The target is a VVA0879 family protein from Desulfovibrio.

Target sequence: MEIRQITWAELEARLEAQGVPYEHYAFKCAHCGHVQSPVSLAKHMSPDAALQAVYSACEGCFTKLSFRKNKEVGCSCRLTGNAFPHKLEVLKDGAQIPIFEPASAAEAQELMQKNMAFVRRCRVCGCDNFHACPGGCYWIEKDLCSACEGKG

Starting binder sequence: QTLAASLKANKKKIKENPDSAIEIVKEYGKRNGYSNSELVKILKVILFLMSLSSFMKKVVKELIKYFEEEAKKQ

A model of the two together, with the target as the first chain:
């Protein structure tokens, strides 16, 4: 079975076509078909780690539900380490980077709607883990960023 | 917030003084407890997934070079 290849520019175009912000870019697990995004993974890990994992490690790897191996909960698929065969590669700077298939725009938008409640926001300014205040910010309380210290 | 969010939030400052990007990332790494090699991994993902202007792509590539070199010193 031949591995499909796309260019880095093609990946960028496909993700932009999903019509969602980057934290909601959606990928479909090559093994079980689970659709996941950085926001969905951020329920289990830091937001930086979620961005690193979203295209190559199924959400089930980070929950105790991987034994179910279904679309709603995910599985134990990881493309790194050669544990699972990949079907898609991105050609970038002479390297082949295995990735999960970018999901359709409809899938990404549906997932975004389901995950809106899981986006941690500042109660004063509305910033979140993926969109900081001008100049940058960090959390000083569960729902308060450093730019809004003393205001709420 | 993510490193990606911090870099985007400082785009104007970085345009005015590109060297400020290094200090932004250093401070982010210190605050979040990331090693230089962990910062390189995060920066590579930012470059890979995010739709960045050609200016910001160049900035992120230079950040990767800088922190790769700093990681070799450890």
């Amino acid at each position: 079975m031949e591995i499909r290849q796309i260019t880095w520019a093609e990946l960028e175009a496909r993700l932009e076509a999903q019509g969602v912000p980057y934290e909601h870019y959606a990928f479909k697990c090559a093994h079980c078909g689970h659709v996941q995004s950085p926001v969905s993974l951020a329920k289990h890990m830091s937001p930086d780690a979620a961005l690193q994992a979203v295209y190559s490690a199924c959400e089930g790897c980070f929950t105790k539900l991987s034994f179910r191996k279904n679309k709603e909960v995910g599985c134990s698929c990881r493309l790194t380490g050669n544990a699972f065969p990949h079907k898609l590669e991105v050609l970038k700077d002479g390297a082949q980077i295995p990735i999960f298939e970018p999901a359709s725009a409809a899938e990404a938008q549906e997932l975004m709607q389901k995950n809106m409640a899981f986006v941690r926001r500042c109660r004063v300014c509305g910033c979140d883990n993926f969109h900081a205040c001008p100049g940058g910010c960090y959390w000083i309380e569960k729902d308060l960023c450093s730019a809004c210290e003393g205001k709420g | 917030q993510t490193l990606a969010a911090s870099l985007k939030a400082n785009k104007k400052k970085i345009k005015e003084n590109p060297d400020s990007a290094i200090e932004i990332v250093k401070e982010y790494g210190k605050r979040n407890g990331y090693s230089n090699s962990e910062l390189v991994k995060i920066l590579k993902v930012i470059l890979f997934l995010m739709s960045l202007s050609s200016f910001m792509k160049k900035v992120v590539k230079e950040l990767i070079k800088y922190f790769e070199e700093e990681a070799k010193k450890q």

All structures and mutation effects described here come from computational predictions rather than measurements.

## Candidate 1: position 49

L49I leaves predicted binding essentially unchanged and is not kept. Like leucine, isoleucine rests against target Tyr55, and it also reaches Leu15. Meanwhile, binder Ser51 loses its hydrogen bond to target Glu12, which may offset the added packing.

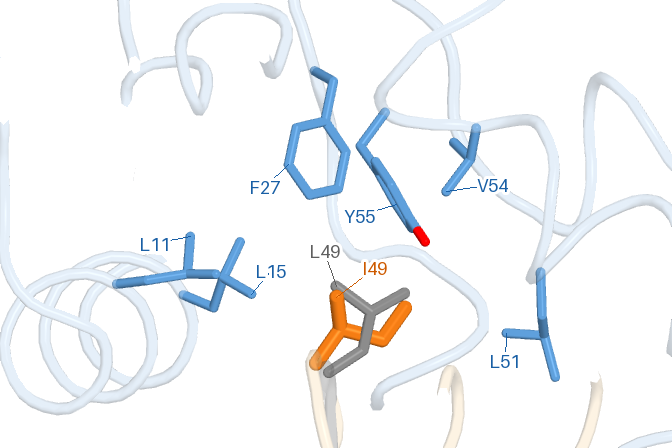
L49I near target Leu15 and Tyr55, with the old side chain gray, the new one orange and target residues blue. Only one of the repeated predictions is pictured each time, with dashes for its possible hydrogen bonds; the description keeps to bonds found in a majority of the models.

## Candidate 2: position 45

V45I brings a large predicted loss. Isoleucine keeps valine's contacts with target Leu51 and Gln52 and adds Tyr55, but the binder's N-terminal segment loses contacts with target Tyr22 and Tyr138. One extra methyl group may be enough to shift how the binder sits.

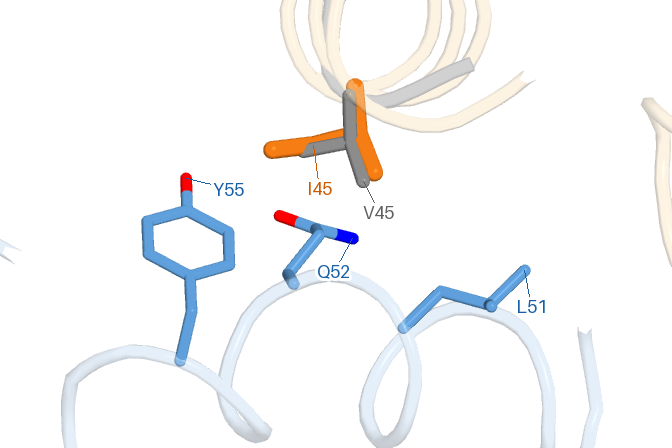
V45I beside target Leu51, Gln52 and Tyr55.

## Candidate 3: positions 4 and 10

A4L/N10F is predicted to bind far more weakly than the starting design. Binder position 4 still touches target Tyr22. Phenylalanine at position 10 lies against target Gly135 and Gly136 but cannot reproduce asparagine's hydrogen bond to the Gly135 backbone. That is a plausible cost, though either mutation could be responsible.

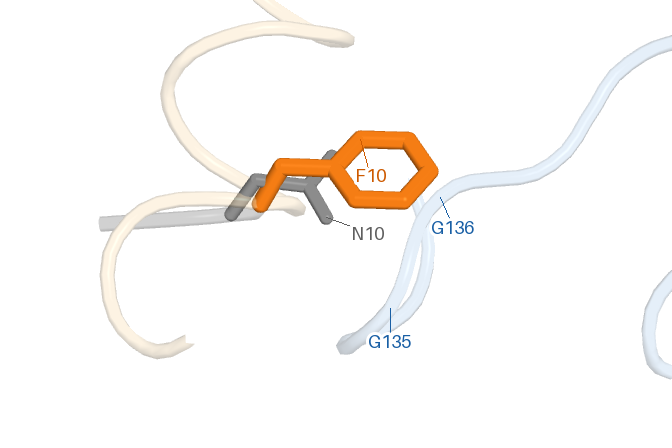
N10F beside target Gly135 and Gly136.

## Candidate 4: positions 1 and 9

With Q1Y/A9F, predicted affinity is much lower, and the binder cannot be placed reliably. Binder Gln1 normally nestles among target Asn129, Cys137 and Trp139 and hydrogen-bonds to the Tyr138 backbone, while binder Ala9 makes a backbone hydrogen bond with target Gly135. Aromatic rings may not fit so close to this loop.

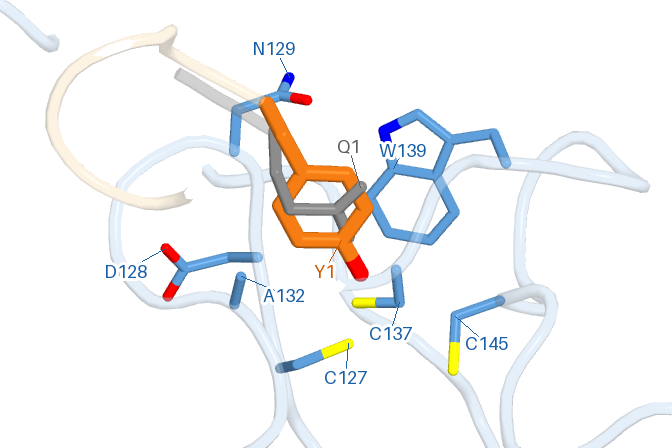
Q1Y with target Asn129, Ala132, Cys137 and Trp139.

## Candidate 5: positions 3 and 42

L3Y/I42S is predicted to diminish binding sharply. Both original residues meet target Asp48, Leu3 through a backbone hydrogen bond and Ile42 through packing. The mutations may disturb that arrangement, but the modelled complex is too uncertain to show how.

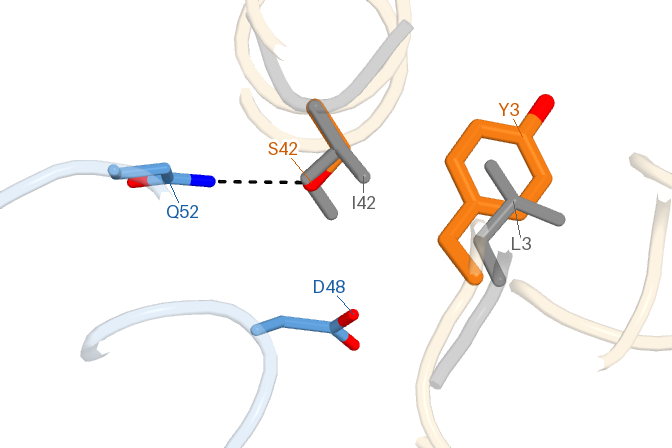
L3Y/I42S with target Asp48 and Gln52.

## Candidate 6: positions 41 and 48

K41N/F48L gives a predicted gain and becomes the best design so far. Position 41 only grazes target Gln52 before and after. Leucine at 48 touches less of the target's largely hydrophobic patch than phenylalanine, but retains Leu11, Tyr55, Ile97 and the backbone hydrogen bond to Trp8.

Nearby, binder Val45 gains target Tyr55, and binder Leu47 gains target Lys92 and a backbone hydrogen bond to Trp8. The smaller side chain may let the third helix settle better, although neither mutation is tested alone.

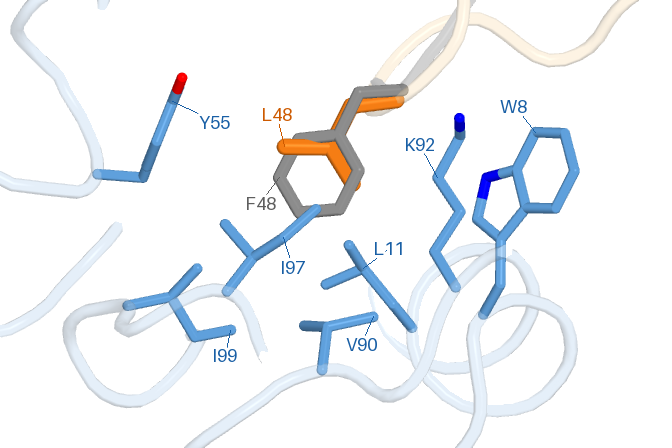
F48L among target Trp8, Leu11, Tyr55 and Ile97.

## Candidate 7: positions 2 and 49

Adding T2S/L49I is predicted to boost binding, and both mutations carry forward. Serine keeps threonine's hydrogen bonds to the target Asn129 backbone but gives up the one to Tyr22 and some packing. Binder Ile49 again adds target Leu15, binder Gln1 gains packing with target Tyr138 and Trp139, and binder Lys8 meets target Tyr22. The neutral result for L49I alone points toward serine or the combination, though that test uses an earlier background.

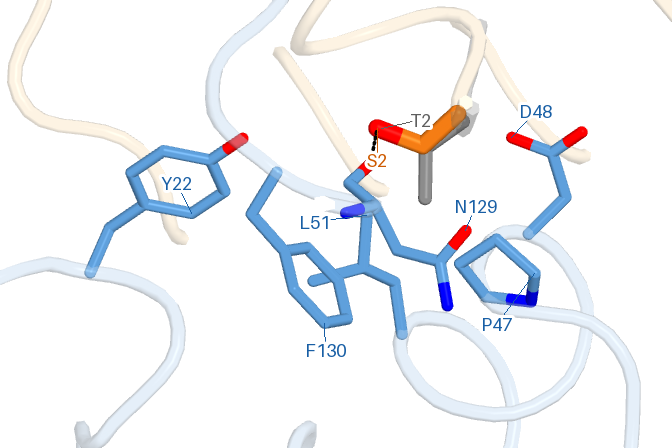
T2S near target Tyr22, Pro47 and Asn129.

## Candidate 8: positions 3 and 8

L3E/K8A produces a large predicted loss against the best design so far, with no dependable binding orientation. Glutamate would put a negative charge near target Asp48, and alanine removes the long side chain that lies against target Tyr22. Either could contribute.

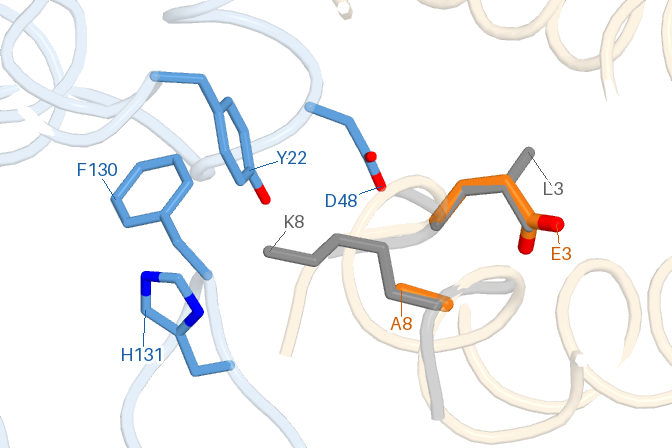
L3E/K8A with target Tyr22 and Asp48.

## Candidate 9: position 50

The M50G variant is predicted to bind more tightly and becomes the best design so far. Glycine gives up nearly all of methionine's contact with target Tyr22, while binder Ser51 trades a hydrogen bond to target Glu16 for packing against Tyr25. Less bulk or greater backbone freedom may help this binder loop fit.

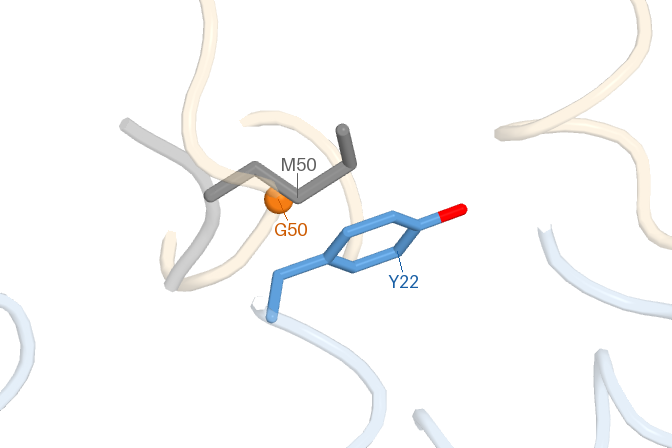
M50G beside target Tyr22.

## Candidate 10: positions 5 and 34

Predicted affinity is far lower with A5M/Y34H, and the binder's placement becomes uncertain. Methionine may crowd the spot where binder Ala5 meets target Phe130 and His131. The shorter histidine may also miss the hydrogen bond that binder Tyr34 makes to target Asp48.

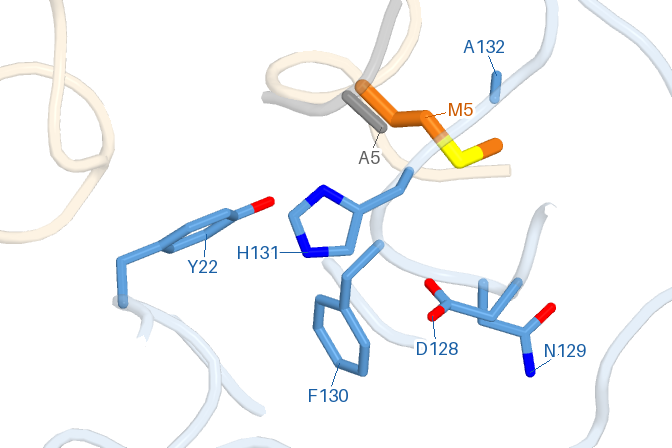
A5M with target Phe130, His131 and Ala132.

## Candidate 11: position 9

A9Q is predicted to diminish binding. Glutamine extends the contact with target Ala132 to Cys133 and Pro134, but the backbone hydrogen bond to Gly135 disappears. A close backbone approach seems to matter more here than extra side-chain contact.

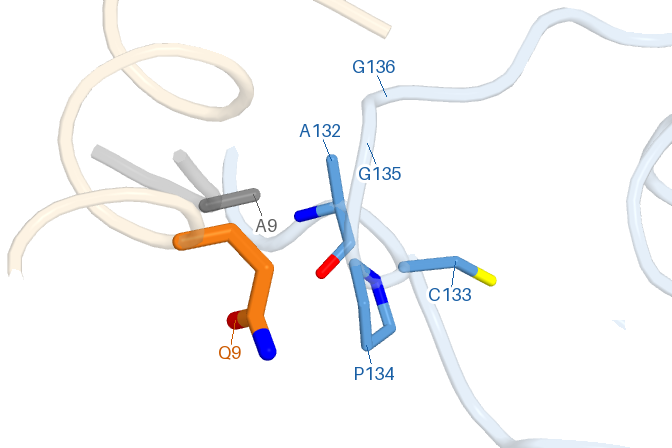
A9Q along target Ala132, Cys133, Pro134 and Gly135.

## Candidate 12: position 48

L48M makes little difference to predicted affinity, so leucine stays. Methionine preserves the backbone hydrogen bond to target Trp8 and packing with Leu11, Tyr55 and Lys92, while losing Ile97. The patch appears to accept either of these similarly sized hydrophobic residues.

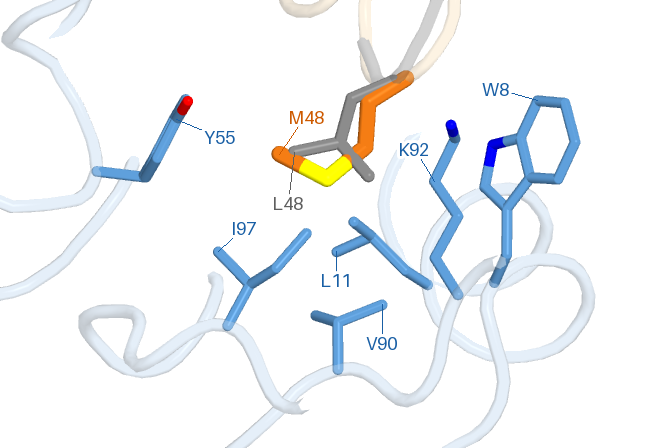
L48M among target Trp8, Leu11, Tyr55 and Lys92.

## Candidate 13: positions 8 and 61

K8I/K61F is predicted to bind much more weakly. Binder Lys8 lies against target Tyr22 and binder Lys61 against target Trp8, and the replacements largely lose both contacts. Lysine's long, flexible chain may reach these rings where stiffer hydrophobic groups cannot, though the two effects are not separated.

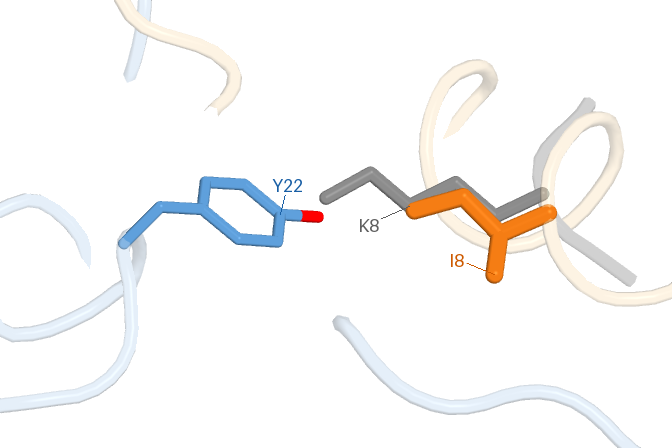
K8I beside target Tyr22.

## Candidate 14: position 51

Predicted binding holds about level with S51K, which is not adopted. Lysine forms a salt bridge with target Glu16 and keeps Tyr25, but loses serine's contact with Tyr22. The new charge pair may only compensate for what is given up.

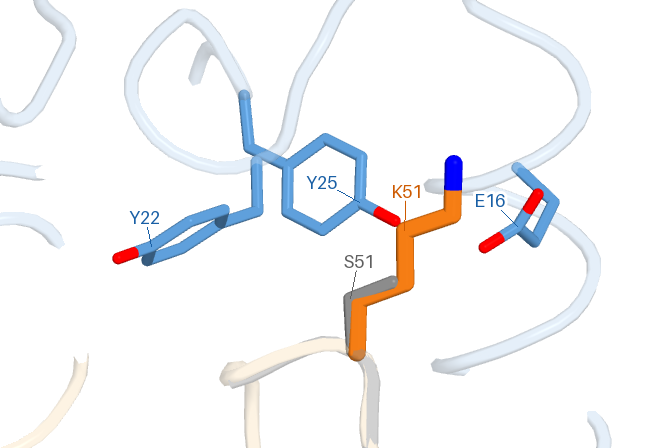
S51K near target Glu16, Tyr22 and Tyr25.

## Candidate 15: positions 34 and 57

Y34K/K57A results in a predicted loss. Binder Tyr34 normally hydrogen-bonds to target Asp48, while binder Lys57 pairs with target Glu12 and leans on Trp8. Neither replacement keeps a consistent target contact, so a positive charge at 34 does not by itself engage the aspartate.

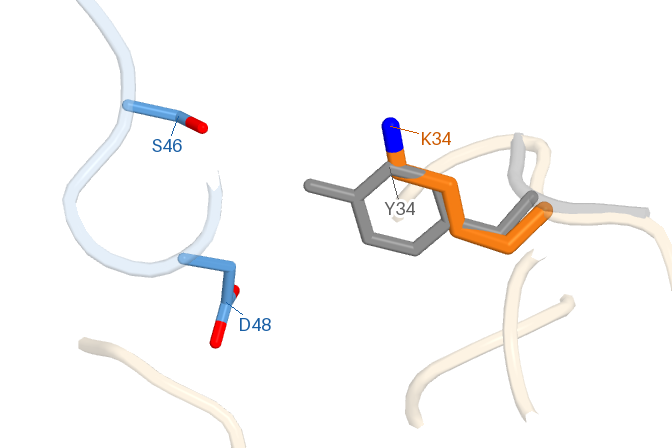
Y34K with target Ser46 and Asp48.

## Candidate 16: position 50

G50E lowers predicted affinity greatly and leaves no reliable model of the complex. Glycine only brushes target Tyr22. Glutamate restores bulk and adds charge near target Tyr22 and Leu51, which may explain why it, like methionine, fares worse than glycine.

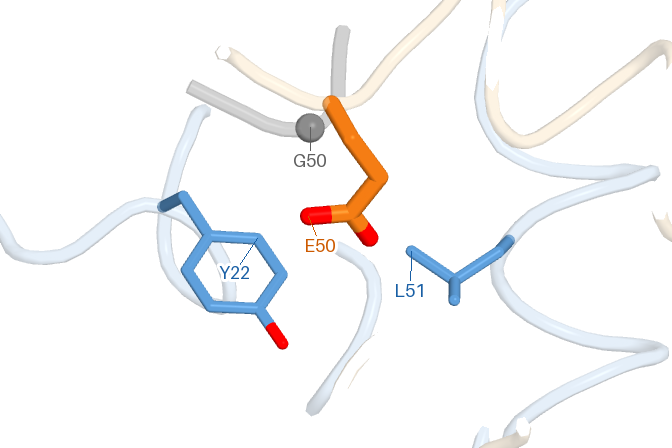
G50E with target Tyr22 and Leu51.

## Candidate 17: positions 2 and 48

S2T/L48K brings a large predicted loss. Threonine keeps the hydrogen bonds to target Asn129 and adds contact with Phe130. Lysine touches only target Trp8, losing the backbone hydrogen bond there and all of leucine's packing. A charge in this hydrophobic patch is the likelier cause, but the return to threonine may contribute.

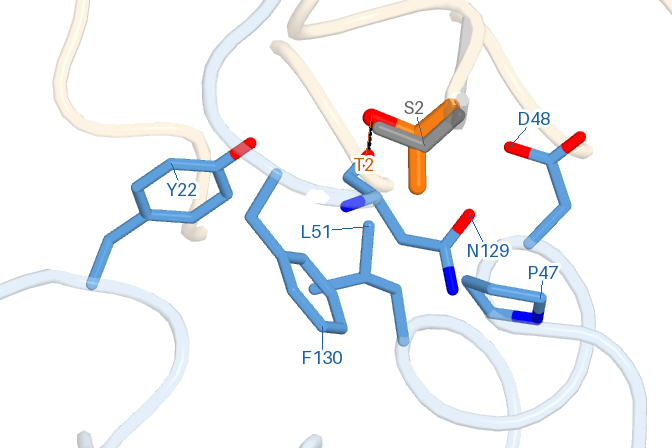
S2T near target Pro47, Asn129 and Phe130.

## The resulting design

The best design overall is candidate 9, which carries T2S/K41N/F48L/L49I/M50G. It is predicted to bind far more tightly than the start, and its interface is modelled with confidence.

Final binder sequence: QSLAASLKANKKKIKENPDSAIEIVKEYGKRNGYSNSELVNILKVILLIGSLSSFMKKVVKELIKYFEEEAKKQ

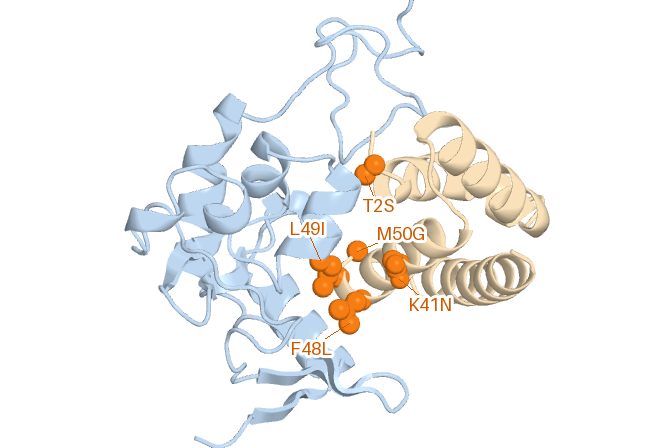
The final complex, with the target pale blue, the binder pale orange and side chains that differ from the start as orange spheres.

## What the target wants

The predictions favor a close fit between the binder's N-terminal segment and the target loop from Asn129 to Trp139. That means small residues at binder positions 2, 5 and 9, with Gln1 and Asn10 hydrogen-bonding to the target backbone. Target Asp48 is met by the binder's Leu3 backbone, Tyr28 and Tyr34.

Around target Tyr55, they favor moderately sized hydrophobic binder residues: valine at 45, leucine or methionine at 48, and isoleucine or leucine at 49, followed by glycine at 50. Binder lysines at 8, 57 and 61 cover target Tyr22 and Trp8 and pair with Glu12.

Single mutations argue against isoleucine at 45, glutamine at 9, and methionine or glutamate at 50. Paired mutations argue, less specifically, against aromatic bulk along the target loop, charge at 3 or 48, and replacing binder Tyr34 or those lysines. Overall, the predictions favor a snug fit with intact backbone hydrogen bonds over larger side chains that touch more of the target.